A nanobody against a Liquorilactobacillus DUF2000 protein

The target was a DUF2000 domain-containing protein from Liquorilactobacillus.

Target sequence: MNFKCVMVVDDQLPIGMIANTVSILGCALGKRHPEINGEDLQNLDKQFFPGLIKLPVPVLAANSDQLRELKESITKDELEVISFTDAAQQAPTYEDYRQALVNKTDQQLKFLGLCIFGKIKRVNHYTGNLPTLK

Starting nanobody, numbered sequentially along the chain: DVQLQASGGGSVQAGGSLRLSCVASQNLSIDYTVGWYRQVPGSQRERVALIMEEFIIYAGSVEGRFTISRDNAKNSIYLQMNNLKPEDSAVYYCRARYDDEYWGQGTQVTVSS

Backbone model:
């Protein structure tokens, strides 16, 4: 498979918020591109394991301004980009999230993470200079 | 070099449908990312729909109304546009990219209210 999925997160977030951010982004990716998931499997005991994503998902480090710039550049290219921002993170309900978004520009949002998906060469073009999250 | 010829544009009332076609001068392997972009004068060209092998991406504004498809036997890429709105009015360009990118010359879509 000539595709790559990368999560890029604000590395100043507490570890629990980073875990939450990448979990939500992964859920959104799976909905948008369900074919990225493998089939359900069985172990030796014939216990079922629901299918997982078929690709590695490295997590890279950035800051909010870098995330915003990446989102803007990638939206013009041959890649999927999904954003998680403070508008989503702080919203108690999806309706509150919707209302927060309609009142803010990208410059007014704090970007917490991105999921970037597409052809390996294009993903590497945007993310190849970013360090792995430690 | 790949030559792309776009066609199928025209004028239609809001709520109507159009089907755009793009014919390539040579066979494009599955490894080519193909798609449609559109541009209103004075604005940047925006992505409408892409096919990346088995993965398809739509702009949020067209999802559910537009369908991109590819017929490799005919070297053709299509955009079925349903429930058209005045804001869909633009010049539509097809694109194919592997290492280099190739663009069609565009086809005008005009949606009247």
């Amino acid at each position: 498979m000539n595709f790559k999925c990368v999560m890029v997160v604000d590395d100043q977030l507490p570890i629990g918020m980073i875990a939450n951010t990448v979990s939500i982004l992964g859920c959104a990716l799976g909905k948008r591109h369900p074919e990225i998931n493998g089939e359900d499997l069985q172990n030796l005991d014939k216990q079922f394991f629901p299918g997982l994503i078929k690709l590695p998902v490295p997590v890279l480090a950035a800051n909010s301004d870098q995330l915003r710039e990446l989102k803007e550049s990638i939206t013009k290219d041959e890649l999927e980009v999904i954003s998680f921002t403070d508008a989503a993170q702080q919203a108690p309900t999806y309706e509150d999230y919707r209302q927060a978004l309609v009142n803010k520009t990208d410059q007014q949002l704090k970007f917490l993470g991105l999921c970037i998906f597409g052809k390996i060469k294009r993903v590497n073009h945007y993310t190849g200079n970013l360090p792995t999250l430690k | 070099d790949v030559q792309l010829q776009a066609s199928g544009g025209g004028s239609v009332q809001a709520g109507g449908s159009l089907r755009l076609s793009c014919v390539a001068s040579q066979n494009l392997s599955i490894d080519y990312t193909v798609g449609w972009y559109r541009q209103v004068p004075g604005s940047q060209r925006e992505r409408v729909a892409l096919i990346m092998e088995e993965f398809i991406i739509y702009a949020g504004s067209v999802e559910g109304r537009f369908t991109i498809s590819r017929d490799n036997a005919k070297n053709s890429i299509y955009l079925q546009m349903n429930n058209l709105k005045p804001e869909d009015s633009a010049v539509y360009y097809c694109r194919a990219r592997y290492d280099d990118e190739y663009w069609g010359q565009g086809t005008q879509v005009t949606v009247s209210s």

All structures and binding outcomes described here were computed, and no experimental measurement stands behind them.

The first trial combined Arg97Asn and Tyr98Glu in the binder's CDR3. Arg97 had formed a salt bridge with target Asp77 and lain against target Glu78 and Arg122, while Tyr98 had no lasting contact. As long as both substitutions were included, the binder was predicted to outbind the starting design. Asn97 hydrogen-bonded to target Glu78, and the binder's framework residue Tyr37 gained a hydrogen bond to the same glutamate. Glu98 found no steady partner. Better bonding around Glu78 and relief of the repulsion between two arginines may have outweighed the lost salt bridge, although neither substitution was tested alone. The pair was kept, and this variant became the working design.

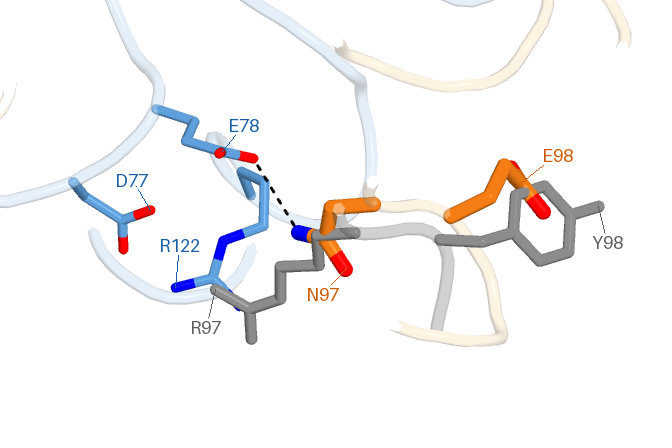
Arg97Asn and Tyr98Glu with target Asp77, Glu78 and Arg122, showing old side chains in gray, new ones in orange and target residues in blue. Only one of the repeated predictions is pictured each time, with dashes for its possible hydrogen bonds; the text goes by what most predictions agree on, which may be fewer bonds.

The second trial made Phe55Pro in CDR2, where the phenyl ring had rested against target Met1, Phe3, His33, Glu35, Ile36 and Phe117. With proline, predicted binding came out weaker than for the working design. Pro55 reached only target Phe3 and Phe117. Its small ring probably could not cover this broad, largely nonpolar patch, and a new hydrogen bond from binder Thr33 to target Lys119 did not make up the difference.

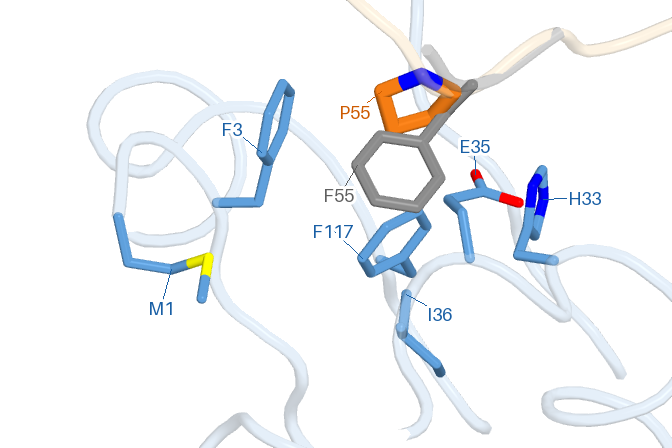
Phe55Pro with target Met1, Phe3, His33, Glu35, Ile36 and Phe117.

In the third trial, Asn97Ala replaced the CDR3 amide that had hydrogen-bonded to target Glu78. This substitution greatly weakened modelled binding. Alanine only grazed Glu78, and the bond from binder Tyr37 to that glutamate vanished too. Since alanine, like asparagine, carries no charge to repel target Arg122, the result suggested that the amide was valuable in its own right.

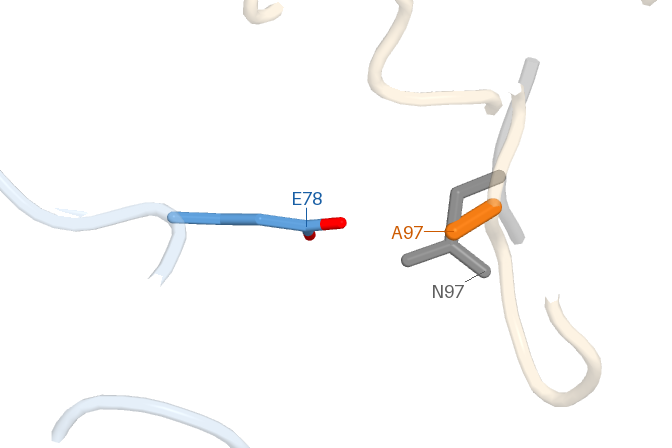
Asn97Ala with target Glu78.

The fourth trial introduced Thr33Ser in CDR1, at a threonine that had pressed against target Glu78. As long as serine was present, the binder was expected to underperform the working design. Ser33 made only glancing contact with target Glu78 and Lys119. Serine retains the hydroxyl of threonine but lacks its methyl group, which probably helped the binder fit closely around the glutamate.

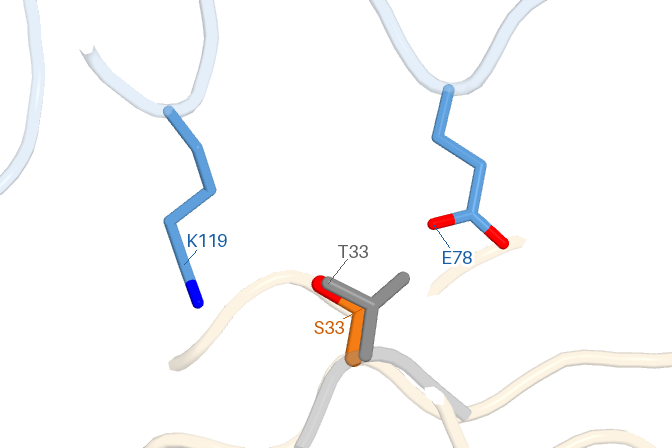
Thr33Ser with target Glu78 and Lys119.

The fifth trial paired Ile56Val in CDR2 with Arg95Gly in CDR3. Ile56 had just brushed target His33, whereas Arg95 had formed a salt bridge with target Glu78. With the pair, computed binding came out weaker than for the working design. Val56 still brushed His33, but Gly95 had no stable contact. Binder Met52 also parted from target Gly118, and binder Phe55 from target Met1. The missing salt bridge was the likeliest cause, though the effects of the two substitutions could not be separated.

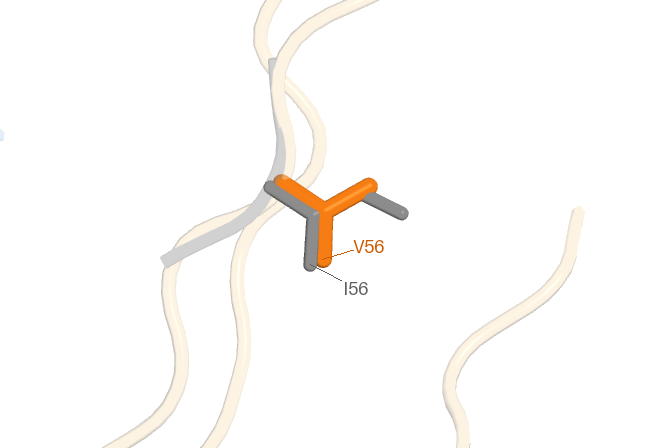
Ile56Val, with no target residue near enough to be drawn.

The sixth trial joined Thr33Ser to Ile57Met in CDR2. Thr33 had lain against target Glu78, and Ile57 against target Leu79 and Glu80. Together the substitutions weakened predicted binding. This time Ser33 hydrogen-bonded to Glu78, and Met57 kept both neighbours of the isoleucine, while binder Met52 lost touch with target Gly118. Serine had already been unfavorable alone, so the part played by methionine remained unclear. An added hydrogen bond was evidently no guarantee of improvement.

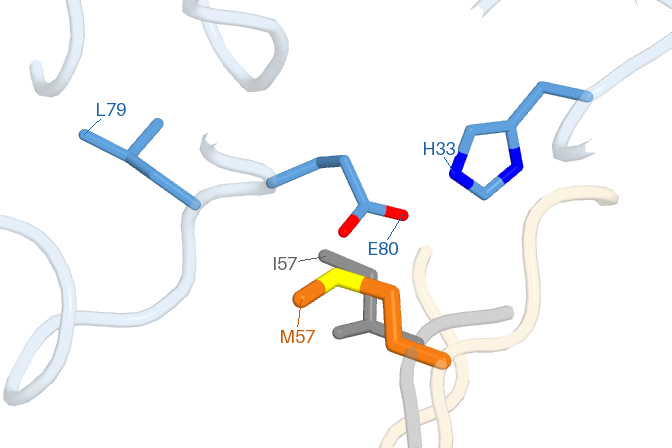
Ile57Met with target His33, Leu79 and Glu80.

The seventh trial combined Ile57Thr and Asn97Gln, changing the CDR2 residue that met target Leu79 and Glu80 and the CDR3 residue bonded to target Glu78. As long as it carried both, the binder was predicted to fall far short of the working design. It could not be placed reliably on the target, so its contacts were unknown. Threonine is smaller and more polar than isoleucine, and glutamine holds its amide one carbon farther out than asparagine. Either difference might have disturbed the fit.

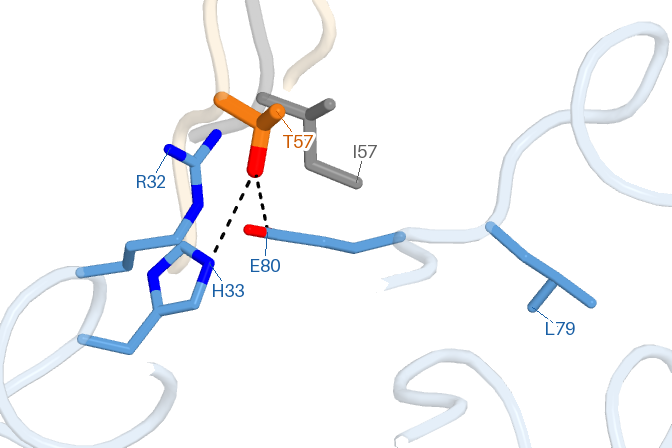
Ile57Thr with target Arg32, His33, Leu79 and Glu80.

The eighth trial made Glu54Lys and Phe55Arg in CDR2. Binder Glu54 had lain beside target Glu35, and Phe55 had covered the patch around target Phe3, Ile36 and Phe117. With these substitutions, modelled binding came out far weaker than for the working design. No dependable arrangement of the complex emerged. Burying a charged arginine on a mostly nonpolar surface would plausibly be costly, but the charge reversal at binder position 54 could also have contributed.

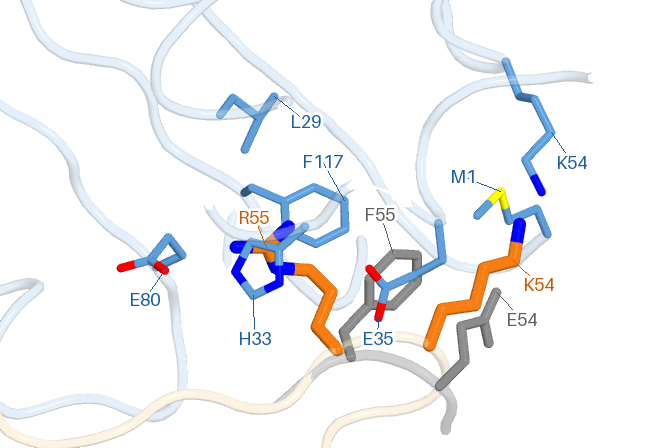
Phe55Arg and Glu54Lys, laid onto the working design's pose, with target Met1, Leu29, His33, Glu35, Lys54, Glu80 and Phe117.

The ninth trial tested Ile57Ala alone, at the CDR2 side chain resting on target Leu79 and Glu80. This substitution sharply weakened predicted binding. The binder's position on the target was too uncertain for contacts to be assigned. Because nothing else had changed, the result pointed to a need for nonpolar bulk here, either to meet the target or to support the shape of CDR2. Such a need would also fit the earlier variant containing threonine.

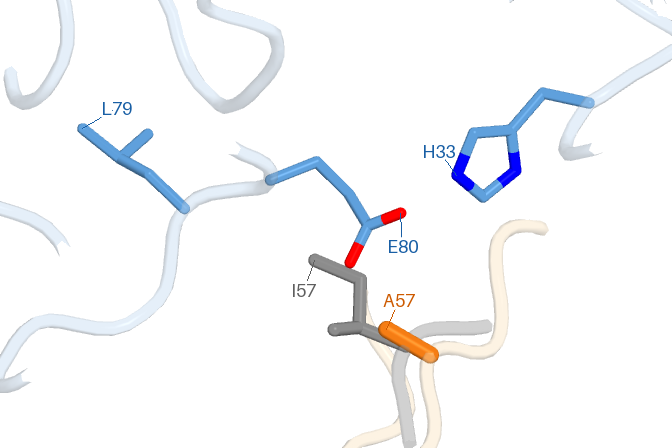
Ile57Ala with target His33, Leu79 and Glu80.

In the tenth trial, Met52Leu altered a CDR2 residue that had touched target Phe3 and Gly118. As long as leucine occupied this position, the binder was expected to trail the working design. Leu52 kept the contact with Phe3 but not with Gly118. Both side chains are hydrophobic, so shape was the likely distinction: the longer, unbranched methionine could approach the target's strand at a glycine, where no side chain stands in the way.

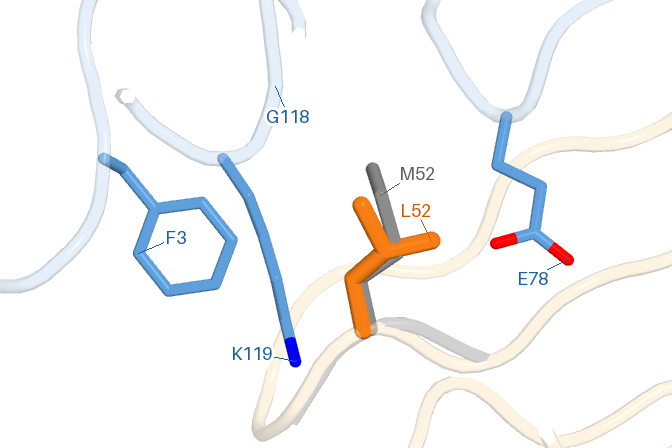
Met52Leu with target Phe3, Glu78, Gly118 and Lys119.

The eleventh trial made Glu54Phe in CDR2, where the glutamate had sat against target Glu35. With phenylalanine, computed binding came out weaker than for the working design. The ring scarcely reached Glu35. Separating two acidic groups might have seemed helpful, but the aromatic replacement apparently found no surface to settle on.

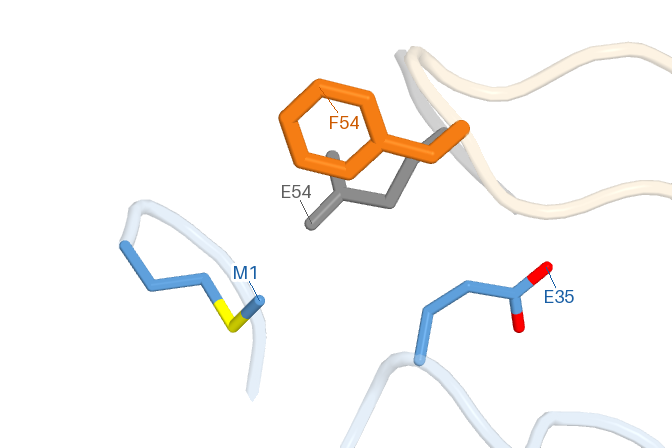
Glu54Phe with target Met1 and Glu35.

The twelfth trial introduced Asp99Ser in CDR3. In the working design, the aspartate had made only light contact with target Lys121. The substitution weakened predicted binding. Ser99 had no persistent partner, and binder Met52 again lost contact with target Gly118. Asp99 had formed a salt bridge with Lys121 in the starting design, so its charge probably supplied attraction even when the two were loosely associated.

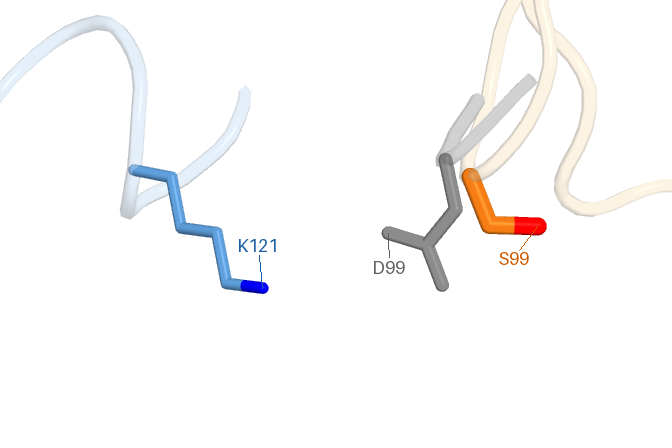
Asp99Ser with target Lys121.

The thirteenth trial made Leu50Phe in CDR2, at a leucine that had rested on target Glu78. As long as phenylalanine was included, the binder was predicted to outbind the working design. Phe50 lay against both Glu78 and Leu79 of the target. In the binder's framework, Tyr37 now pressed against Glu78, and Arg47 met target Thr75 and hydrogen-bonded to its backbone. Binder Ile57, meanwhile, gave up its contact with Leu79. The larger ring seemed to fill the space beside this target loop and seat the framework more closely. Leu50Phe joined Arg97Asn and Tyr98Glu in the working design.

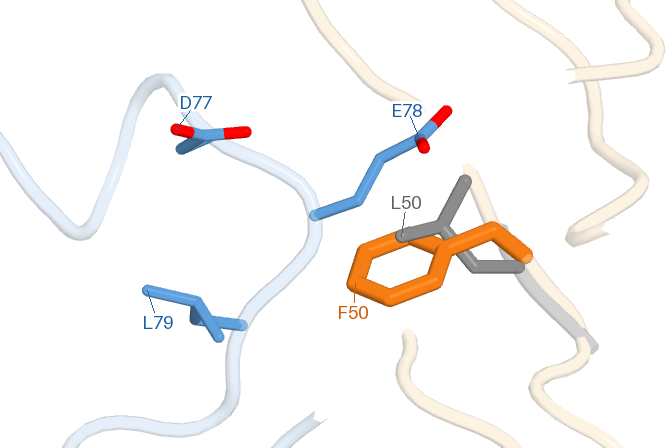
Leu50Phe with target Asp77, Glu78 and Leu79.

The fourteenth trial paired Phe50Tyr and Met52Ile in CDR2. Phe50 had covered target Glu78 and Leu79, and Met52 had touched target Phe3, Gly118 and Lys119. With both substitutions, modelled binding came out far weaker than for the working design. The complex was too uncertain to reveal new contacts. The tyrosine hydroxyl may have lacked room, or the branched isoleucine may have fitted poorly, as leucine seemed to at that position.

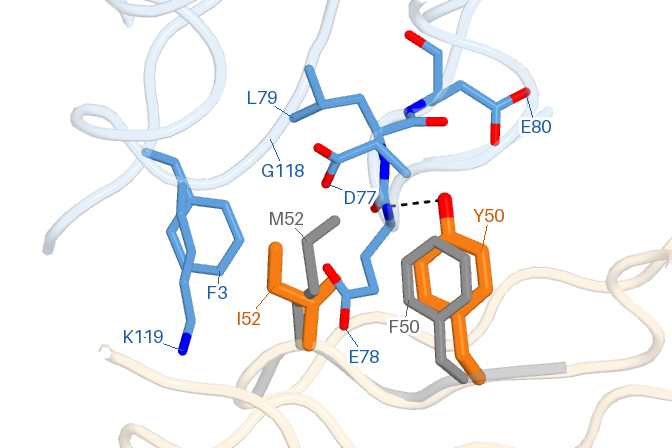
Met52Ile and Phe50Tyr with target Phe3, Asp77, Glu78, Leu79, Glu80, Gly118 and Lys119.

The fifteenth trial combined Phe50Leu in CDR2 with Asn97Tyr in CDR3. Phe50 had lain on target Glu78 and Leu79, and Asn97 had hydrogen-bonded to that glutamate. The pair greatly weakened predicted binding. Leu50 touched only Glu78, while Tyr97 lay against target Glu78 and Arg122 and hydrogen-bonded to the arginine. Binder Tyr37 lost both its bond and its packing with Glu78, and binder Arg47 lost its bond to the backbone of target Thr75. The return to leucine probably explained part of the decline. Tyrosine may have added to it by disrupting the bonding around Glu78, much as alanine had.

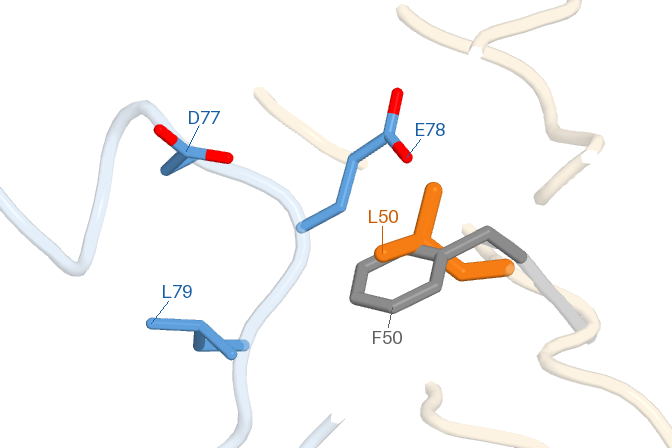
Phe50Leu with target Asp77, Glu78 and Leu79.

The sixteenth trial made Glu54Gln in CDR2, at the residue lying against target Glu35. As long as glutamine stood there, the binder was predicted to track the working design closely. Gln54 preserved the contact with Glu35. Taken with the phenylalanine result, this suggested that a flexible polar side chain of this size mattered more than its charge. The substitution was not carried forward.

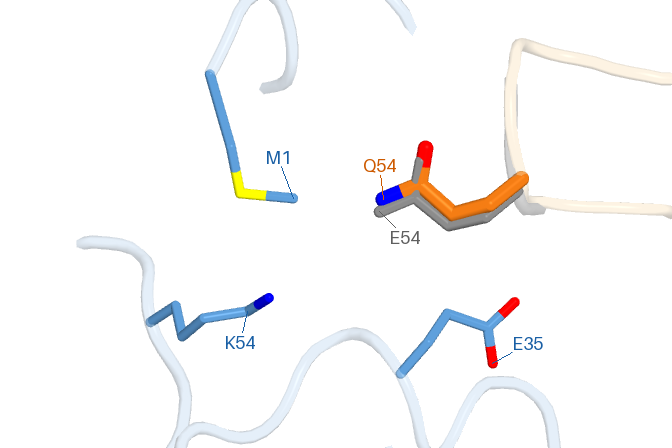
Glu54Gln with target Met1, Glu35 and Lys54.

The best design overall was that of the thirteenth trial, carrying Leu50Phe, Arg97Asn and Tyr98Glu. It was predicted to bind far better than the starting nanobody, although its interface was modelled with only moderate confidence.

Final sequence: DVQLQASGGGSVQAGGSLRLSCVASQNLSIDYTVGWYRQVPGSQRERVAFIMEEFIIYAGSVEGRFTISRDNAKNSIYLQMNNLKPEDSAVYYCRANEDDEYWGQGTQVTVSS

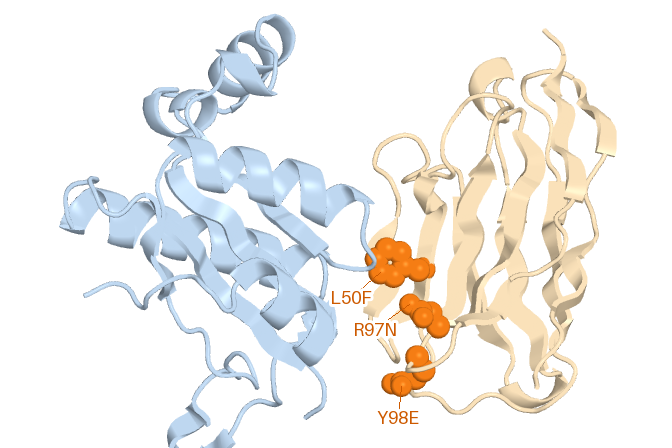
The whole final complex, with the target in pale blue, the binder in pale orange and the side chains that differ from the start as orange spheres.

The predictions favored a binder that surrounded target Glu78 with both polar partners and close packing. Binder Asn97 and Tyr37 supplied hydrogen bonds, Arg95 a salt bridge, and Thr33 and Phe50 nonpolar surface, while Arg47 held the nearby target backbone. They also favored hydrophobic side chains of particular shapes in CDR2: a flexible methionine at 52 against target Phe3 and Gly118, an aromatic ring at 55 over target Phe3, Ile36 and Phe117, and the bulk of isoleucine at 57 beside target His33 and Glu80. Acidic binder residues completed the interface, with Glu53, Glu63 and Asp99 pairing with target Lys119, Arg32 and Lys121 respectively. Binder positions 37, 47, 53 and 63 were never varied, so their roles rested on modelled contacts alone.

Binder position 54 accepted glutamate or glutamine but fared worse with phenylalanine. The predictions also argued against trimming the side chains at binder positions 33, 55, 57 and 97, putting a branched residue at 52, or removing the acid at 99. Less certainly, because they were tried only in pairs, the substitutions to avoid included tyrosine at 50, positive charge at 54 and 55, glycine at 95, and glutamine or tyrosine in place of the short amide at 97.